Engineer: I have two chains. The target is a PRC-barrel domain-containing protein from Tersicoccus, possibly one domain of it; the binder is a nanobody. Both are numbered sequentially along the chain shown.

Target sequence: MSPDIRIDSLLGRTVLDEAGEKVGKIGQVYLDNENGAPTWVTVKTRGKHAFVPIGLLGHTDDGATVPFSAEVLKDSPEVDVAKDLNRGREDVLYRYYGVTREQADQRASEAGHRYVRPGADDGDSLR
Starting binder sequence: QVQLVESGGALVQPGGSLRLSCAASGFTDRAWIMRWYRQAPGKEREWVAGMLVALGLTSYEDSVKGRFTISRDDARNTVYLQMNSLKPEDTAVYYCNVHNRKQYWGQGTQVTVSS

Predicted complex (target, then binder):
């Protein structure tokens, strides 16, 4: 049984690559404007904030994981973290990672972890 | 050193099929993202298909969905693009792109769809 993951607990969480090496920390979590579901995280690395679809993250006791190398994060398309992520920039990022929005969203909702918002009560955890 | 060699480009009639190959050599690490691009005469290079290797996920540009399939043969370290129901609009040089620690590009293979 995988525990629910509170969205605010993601902030500052260590991100590890497939080899288990630290590649950065989660800086921000983006939510869908219509349903409030988490969609993206930023990973703060040396000199960059990389955007990663939250559906591509795994979670272990040692931190969050990404299914690729630190270099893939470093080479990802630049997005200004001070501005909202628009649909065009999201599409560029999905193509960069080799995935679709639908795959990423499905993985975010059906992975071994469920994300819950801070202050959400028992109604959101019926699953 | 990683080398990418595309092959399989040919002249075919509309409705025909081709399989492109991208043979990768010199890999010591697993490729993380694999992509196919194409460039028609007088046009900008455009993304066609991609694969996130670790999760086995694939994605396609809208105009090729249902007709093209990207796949990988781990044993041969080769990426394929199966192209079915080819149209004149698919005429282009097709490029393989592999992203490990760097991005690597092949030299391209010509696909021509004409009656």
């Amino acid at each position: 049984m995988s525990p629910d993951i509170r969205i605010d607990s993601l902030l500052g969480r260590t991100v590890l690559d497939e080899a288990g090496e630290k590649v950065g920390k989660i800086g921000q979590v983006y939510l869908d404007n219509e349903n409030g579901a988490p969609t993206w995280v930023t990973v703060k690395t040396r000199g960059k904030h990389a955007f990663v679809p939250i559906g591509l993250l795994g979670h272990t006791d040692d931190g969050a994981t990404v299914p690729f190398s630190a270099e893939v994060l470093k080479d990802s398309p630049e997005v200004d973290v001070a501005k909202d992520l628009n649909r065009g920039r999201e599409d560029v990022l999905y193509r960069y990672y080799g995935v679709t929005r639908e795959q990423a969203d499905q993985r975010a909702s059906e992975a071994g972890h469920r994300y819950v918002r801070p202050g959400a009560d028992d109604g959101d955890s019926l699953r | 050193q990683v080398q990418l060699v595309e092959s399989g480009g040919a002249l075919v009639q509309p409705g025909g099929s081709l399989r492109l190959s991208c043979a990768a050599s010199g890999f010591t690490d697993r490729a993380w993202i694999m992509r196919w691009y194409r460039q028609a005469p007088g046009k900008e290079r455009e993304w066609v298909a991609g694969m996130l290797v670790a999760l086995g996920l694939t994605s396609y540009e809208d105009s090729v969905k249902g007709r093209f399939t990207i796949s990988r043969d781990d044993a041969r370290n080769t990426v394929y693009l199966q192209m079915n129901s080819l149209k004149p609009e698919d005429t282009a040089v097709y490029y393989c792109n592999v992203h490990n620690r760097k991005q690597y590009w092949g030299q391209g293979t010509q696909v021509t769809v004409s009656s």

How does the starting design sit?

Analyst: Nothing here was tested at the bench: the structures, and every effect on binding, are a model's predictions. In the modelled pose, all three CDRs touch the target. In CDR1, the binder's Arg30 forms a salt bridge with the target's Glu18, Trp32 lies over Pro67, Phe68 and Val72, Ile33 meets Tyr96 and Tyr97, and Arg35 hydrogen-bonds to the backbone of Tyr96. In CDR2, Leu52, Leu55 and Leu57 cover a greasy stretch including Leu56, Pro67 and Val99, while Ser59 hydrogen-bonds to the backbone of Gly98. In CDR3, His99 hydrogen-bonds to Asp75. Framework Trp47 rests on Arg95.

Engineer: And how does the parent sequence change?

Analyst: A trial's swaps are kept, all together, only if the set is predicted to improve on the parent sequence. Otherwise all are dropped.

Engineer: First trial: Arg35 to Pro in CDR1, with Ala54 to Gly and Leu57 to Val in CDR2. Where is this variant predicted to land relative to the parent sequence?

Analyst: Far below it. Arg35 had its hydrogen bond to the target's Tyr96 backbone, Ala54 touched Pro67, and Leu57 covered Val99 and Gln103. With the swaps, the model finds no placement it trusts. One likely factor is that proline's side chain cannot hydrogen-bond as arginine's did.

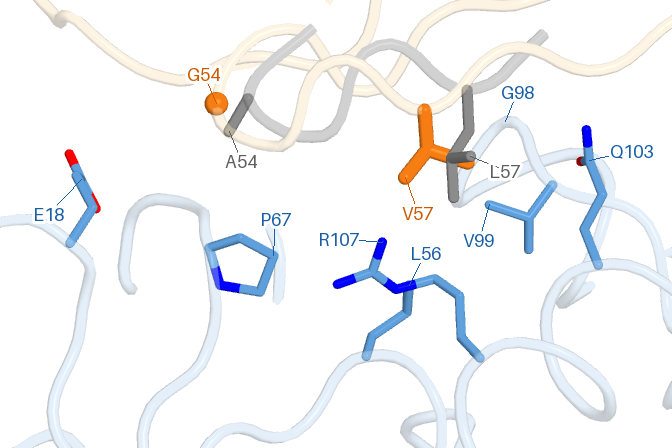
Leu57 to Val and Ala54 to Gly, old side chains gray and new ones orange, near the target's Pro67, Val99 and Gln103 in blue. These views use one predicted model apiece and draw its polar contacts as dashes; the text goes by what most predictions agree on, which may be fewer bonds.

Engineer: Next trial: Arg30 to Lys and Trp32 to Tyr in CDR1, Leu55 to Phe in CDR2. Does the binder become less sticky toward the target in the predictions?

Analyst: No, it is predicted to become stickier. Lys30 keeps the salt bridge with the target's Glu18. Tyr32 still covers Phe68, Ser69 and Val72 but gives up Glu18 and Pro67. Phe55 keeps Pro67 and Arg107 and adds Leu56, plausibly because its ring is larger than leucine's side chain. Elsewhere, Leu52 gains Pro67 and His99 gains a hydrogen bond to Tyr96. The trial can't say which swap matters most. All three now belong to the parent sequence.

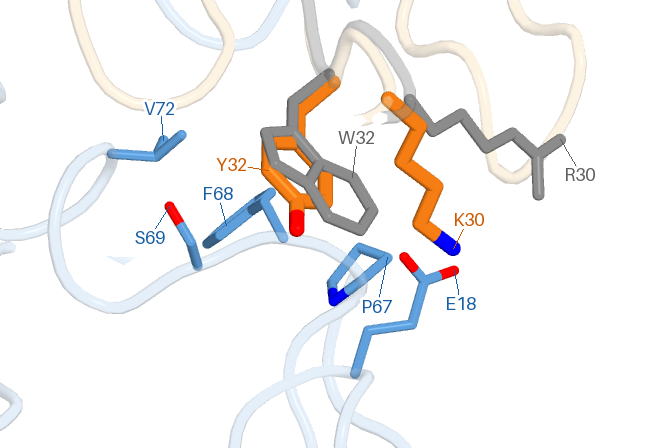
Trp32 to Tyr and Arg30 to Lys, near the target's Glu18, Phe68, Ser69 and Val72.

Engineer: Three CDR2 swaps: Met51 to Leu, Leu52 to Ile and Phe55 to Met. Relative to the parent sequence, is this predicted to be a tighter or a looser binder?

Analyst: Looser, by a wide margin. Met51 only grazed the target's Gly98, but Leu52 and Phe55 both pressed on Leu56 and Pro67. The variant yields no dependable pose. All three replacements are still greasy, so polarity isn't the issue; losing the aromatic ring at 55 may be part of it.

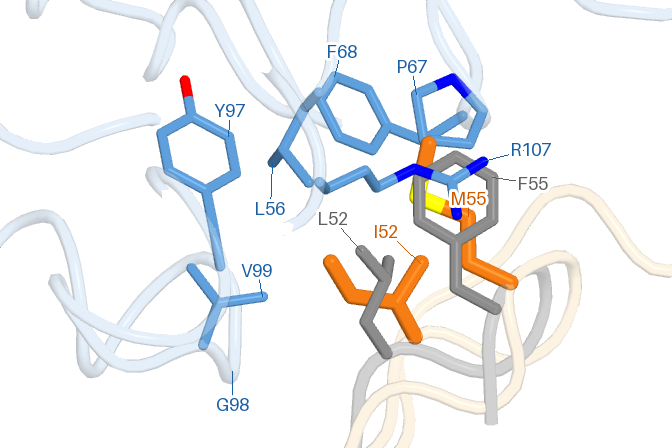
Leu52 to Ile and Phe55 to Met, near the target's Leu56, Pro67, Val99 and Arg107.

Engineer: Arg35 to Tyr in CDR1, with Gly50 to Asp, Phe55 to Gly and Leu57 to Ser in CDR2. Is this a favourable change for predicted binding?

Analyst: No, strongly unfavourable. Phe55 and Leu57 had covered the target's Leu56, Pro67, Val99 and Gln103, and the model can no longer place the binder reliably. Glycine and serine probably offer too little greasy surface there. The effects of Tyr35 and Asp50 can't be separated out.

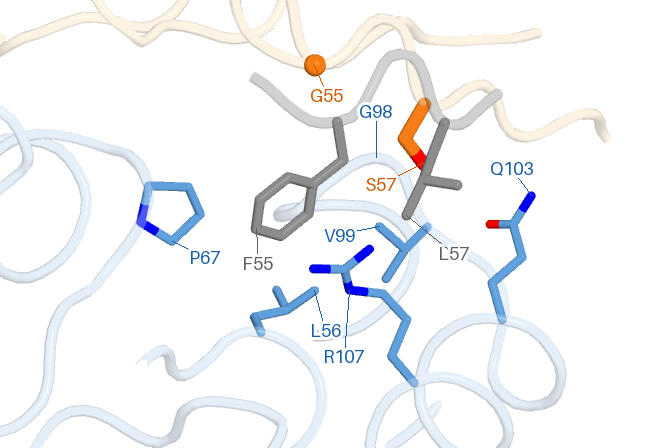
Leu57 to Ser and Phe55 to Gly, laid onto the earlier design's pose, near the target's Leu56, Pro67, Val99 and Gln103.

Engineer: Leu52 to Gln, Ala54 to Phe and Phe55 to Tyr in CDR2, plus His99 to Lys in CDR3. Is that something I'd regret ordering, going by predicted binding?

Analyst: Probably; binding is predicted to get much worse. Leu52 sat against the target's Leu56, Pro67 and Val99, and His99 hydrogen-bonded to Asp75 and Tyr96. No credible pose survives. Glutamine's polar side chain is likely a poor match for that greasy patch, though four swaps came together.

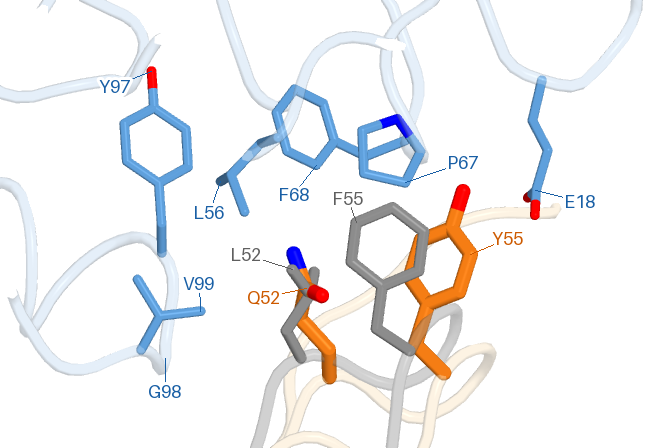
Phe55 to Tyr and Leu52 to Gln, laid onto the earlier design's pose, near the target's Leu56, Pro67 and Val99.

Engineer: Ile33 to Ala in CDR1 and Leu57 to Arg in CDR2. Is the pair predicted to improve binding, or is it a liability?

Analyst: It's a liability, and a large one. Ile33 had lain against the target's Tyr96 and Tyr97, and Leu57 against Val99 and Gln103. The model loses confidence in any arrangement. Alanine is smaller, and arginine puts a charge beside Val99; either could contribute.

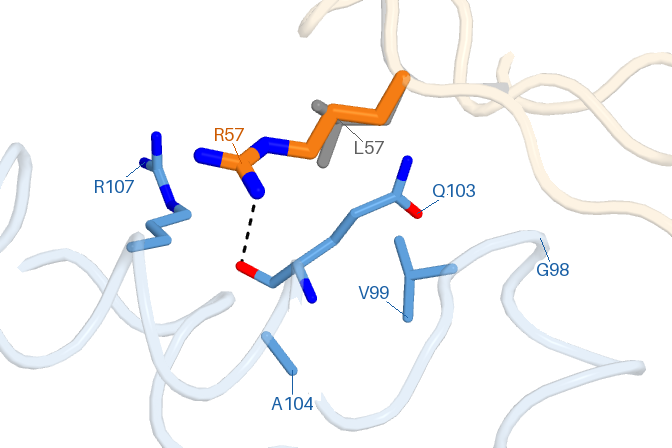
Leu57 to Arg, near the target's Val99, Gln103, Ala104 and Arg107.

Engineer: Gly50 to Arg and Ser59 to Asp, both in CDR2. Where is this variant predicted to land relative to the parent sequence?

Analyst: Far below it. Gly50 came only lightly near the target's Gly98, while Ser59 hydrogen-bonded to that residue's backbone and touched Val99. The variant has no pose worth trusting. Arginine is far bulkier than glycine, which may be hard to fit so close to the target.

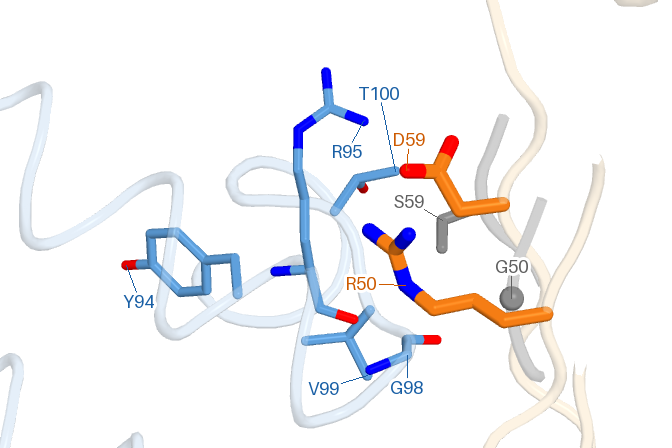
Gly50 to Arg and Ser59 to Asp, near the target's Arg95, Gly98 and Val99.

Engineer: Tyr32 to Arg in CDR1 and Ser59 to Met in CDR2. Does the binder become less sticky in the predictions?

Analyst: Yes, less sticky. Arg32 forms a salt bridge with the target's Glu18, but Lys30 loses its own, so the charge pairing is moved rather than added. Contact with Ser69 and Val72 goes too. Met59 touches more residues, from Tyr94 to Thr100, yet gives up serine's hydrogen bond to the Gly98 backbone. More contact doesn't bring a better prediction here.

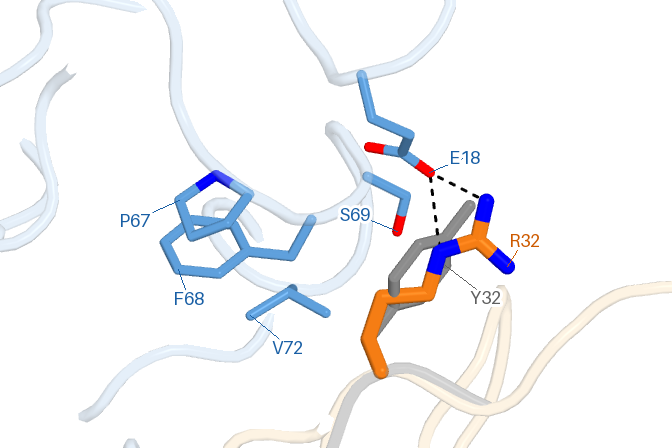
Tyr32 to Arg, near the target's Glu18, Phe68, Ser69 and Val72.

Engineer: Tyr32 to Leu and Ile33 to Val in CDR1, Gly50 to Leu and Leu57 to Thr in CDR2. Tighter or looser than the parent sequence, as predicted?

Analyst: Much looser. Tyr32 had covered the target's Phe68, Ser69 and Val72, Ile33 the two tyrosines, and Leu57 Val99 and Gln103. The model commits to no pose. Valine and threonine are smaller than the side chains they replace, which may thin the contact, but no single swap can be blamed.

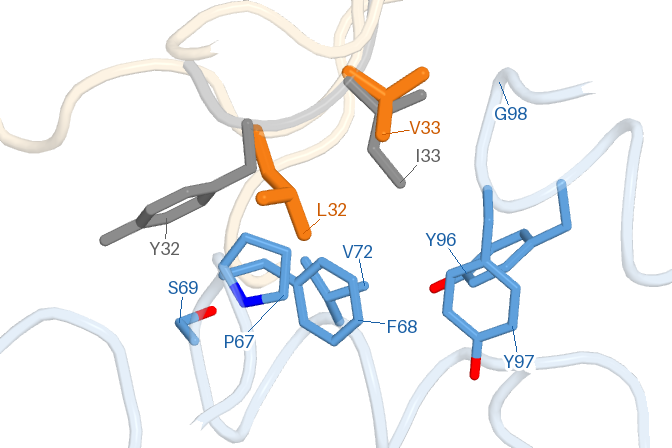
Tyr32 to Leu and Ile33 to Val, laid onto the earlier design's pose, near the target's Phe68, Val72, Tyr96 and Tyr97.

Engineer: Tyr32 to Leu again, now with Phe55 to Leu in CDR2. Is this predicted to be favourable for binding?

Analyst: No, unfavourable. Leu32 loses the target's Val72, and Leu55 loses Leu56. Lys30's salt bridge with Glu18 and His99's hydrogen bond to Tyr96 also disappear. Swapping two aromatic rings for smaller side chains probably leaves less surface covered.

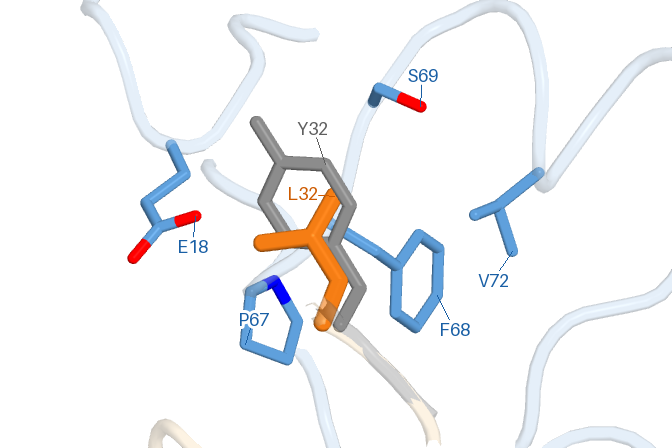
Tyr32 to Leu, near the target's Phe68, Ser69 and Val72.

Engineer: Phe55 to Ile and Thr58 to Asn, both in CDR2. Would I regret ordering it, on predicted binding?

Analyst: Probably; the predicted loss is large. Ile55 touches only the target's Arg107, where Phe55 also covered Leu56 and Pro67. Position 58 keeps its hydrogen bond to Gln103, made by the binder's own backbone. The visible loss is therefore at 55, where isoleucine is smaller than phenylalanine, though Asn58 isn't cleared.

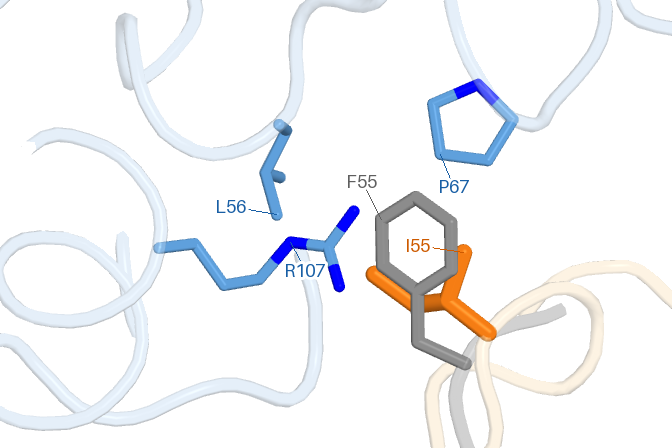
Phe55 to Ile in the variant that also carries Asn58, near the target's Leu56, Pro67 and Arg107.

Engineer: Phe55 to Ile again, this time with Arg35 to Leu in CDR1. Predicted improvement or liability?

Analyst: A liability, again a large one. Leu35 merely grazes the target's Arg95, Tyr96 and Gly98, and the hydrogen bond to the Tyr96 backbone is gone, as expected for a side chain with no polar group. Ile55 keeps Pro67 and Arg107 but not Leu56.

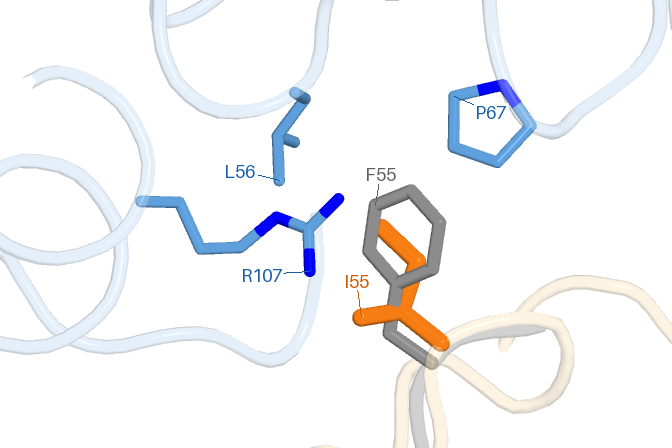
Phe55 to Ile in the variant that also carries Leu35, near the target's Leu56, Pro67 and Arg107.

Engineer: Leu52 to Ser and Phe55 to Asp in CDR2, His99 to Phe in CDR3. Where is it predicted to land against the parent sequence?

Analyst: Far below it. Leu52 and Phe55 had shared the target's Leu56 and Pro67, and His99 had hydrogen-bonded to Asp75 and Tyr96. The binder's position becomes uncertain. Asp55 likely suits greasy neighbours badly, and Phe99 cannot replace histidine's side-chain hydrogen bonds.

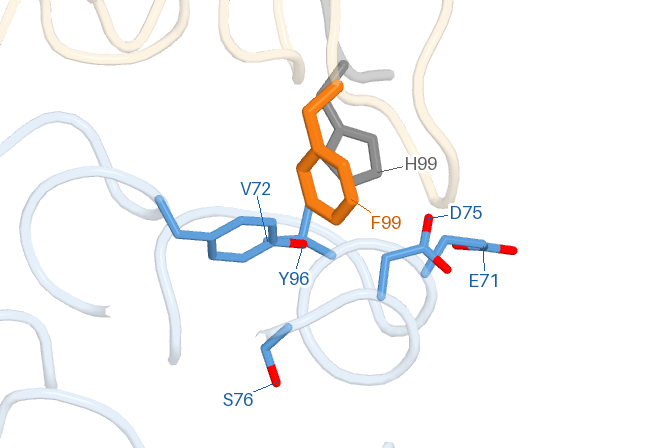
His99 to Phe, laid onto the earlier design's pose, near the target's Glu71, Val72, Asp75 and Tyr96.

Engineer: Phe55 to Val and Ser59 to Gln, both in CDR2. Less sticky toward the target, by prediction?

Analyst: Yes, much less sticky. Val55 loses the target's Leu56. Gln59 touches more residues than serine did, but its hydrogen bond moves from the Gly98 backbone to that of Arg95. In CDR1, Lys30 loses Glu18, and Tyr32 loses Phe68 and Ser69. Valine's smaller size may explain the gap at 55; the distant losses have no obvious cause.

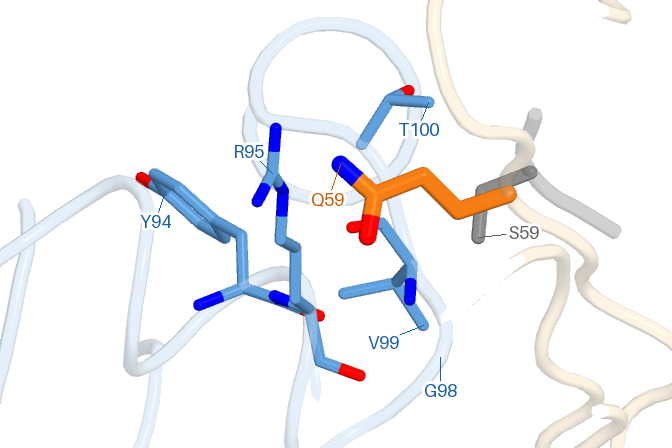
Ser59 to Gln, near the target's Arg95, Gly98, Val99 and Thr100.

Engineer: Lys30 to Arg and Arg35 to Trp in CDR1, Gly50 to Ser in CDR2. Tighter or looser than the parent sequence?

Analyst: Neither; predicted affinity is about the same, so the swaps are not kept. Arg30 holds the salt bridge with the target's Glu18. Trp35 hydrogen-bonds to the backbones of Arg95 and Tyr96, and Ser50 also reaches Arg95's backbone. Against that, Ser59 loses Gly98 and His99 trades Tyr96 for Glu71. Gains and losses may roughly cancel.

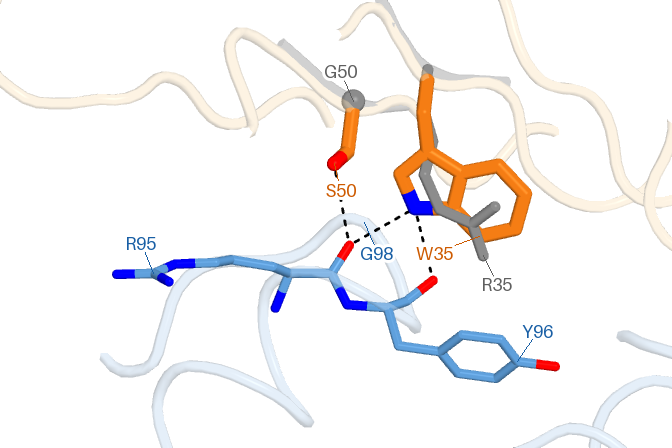
Arg35 to Trp and Gly50 to Ser, near the target's Arg95, Tyr96 and Gly98.

Engineer: Asp29 to Gly in CDR1 and Arg101 to Lys in CDR3. Favourable for predicted binding?

Analyst: Yes, favourable. The contacts don't explain it: position 29 has no lasting contact before or after, and residue 101 lightly touches the target's Glu71 and Asp75 either way, keeping its positive charge. Both swaps join the parent sequence.

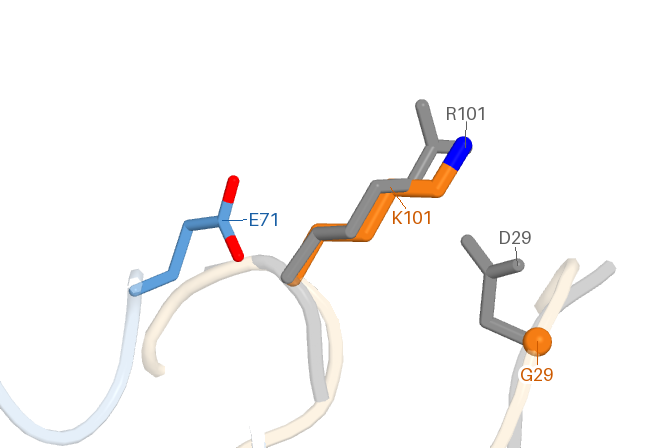
Arg101 to Lys and Asp29 to Gly, with the target's Glu71.

Engineer: Tyr32 to Lys and Arg35 to Gln in CDR1, Phe55 to Leu in CDR2, Lys101 to Tyr in CDR3. One to regret, by predicted binding?

Analyst: Probably; binding is predicted to get much worse. Lys32 takes over the salt bridge with the target's Glu18 while Lys30 loses it. Gln35 hydrogen-bonds to Arg95's backbone instead of Tyr96's, Leu55 drops Leu56, and Tyr101 barely reaches Glu71. Moving a charge pair likely adds little, but the blame can't be divided.

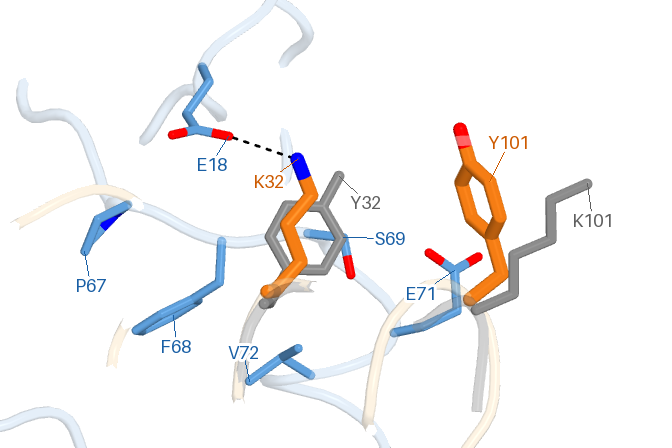
Tyr32 to Lys and Lys101 to Tyr, near the target's Glu18, Phe68, Glu71 and Val72.

Engineer: Tyr32 to Asn and Arg35 to Tyr in CDR1, Asn100 to Ser and Lys102 to Gly in CDR3. Predicted improvement or liability?

Analyst: It is predicted to improve binding. Asn32 hydrogen-bonds to the target's Glu18 and Ser69 while still touching Phe68 and Val72; a small polar side chain plausibly suits that mixed spot. Tyr35 keeps the hydrogen bond to the Tyr96 backbone. Ile33 gains Val72, and His99 and Lys101 gain Glu71. Lys30's salt bridge and His99's bond to Tyr96 are lost. Ser100 and Gly102 make little or no contact. All four swaps are kept, with no way to rank them.

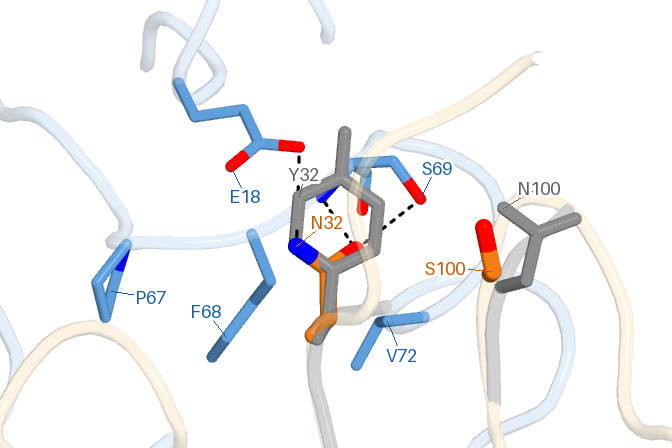
Tyr32 to Asn and Asn100 to Ser, near the target's Glu18, Phe68, Ser69 and Val72.

Engineer: Which design stands best overall?

Analyst: That last variant, predicted to be far better than the starting design.

Final binder sequence: QVQLVESGGALVQPGGSLRLSCAASGFTGKANIMYWYRQAPGKEREWVAGMLVAFGLTSYEDSVKGRFTISRDDARNTVYLQMNSLKPEDTAVYYCNVHSKGQYWGQGTQVTVSS

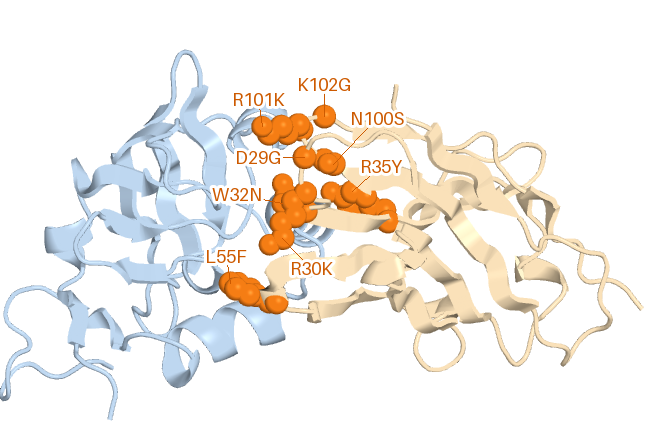
The whole final complex, target pale blue and binder pale orange, with side chains that differ from the start as orange spheres.

Engineer: So what does this target want from a binder?

Analyst: The predictions favor a greasy CDR2 centre. Leu52, Phe55 and Leu57 cover the target's Leu56, Pro67, Val99 and Gln103. Every replacement tried for these three sat in a set predicted to be worse, including leucine, isoleucine, valine, methionine and tyrosine at 55. None was tried alone, so the pattern is suggestive.

Around that centre, they favor keeping Ser59, small and bonded to the Gly98 backbone, and Ile33 against Tyr97. Position 50 seems to want something small: serine came in a set that broke even, while aspartate, arginine and leucine came in sets that fell far behind.

In CDR1, position 32 favors a polar, uncharged side chain that can reach Glu18 and Ser69. Arginine and lysine there only took over Lys30's salt bridge. Position 35 favors a side chain that hydrogen-bonds to the Tyr96 backbone, as arginine, tyrosine and tryptophan do; tyrosine also appeared in one poor set. Proline, leucine and glutamine fared badly in company.

In CDR3, His99 and Lys101 suit the acidic Glu71 and Asp75. What to avoid, then, is polar or charged groups in the CDR2 centre, shrinking Phe55, bulk at 50, and judging a swap by its number of contacts alone.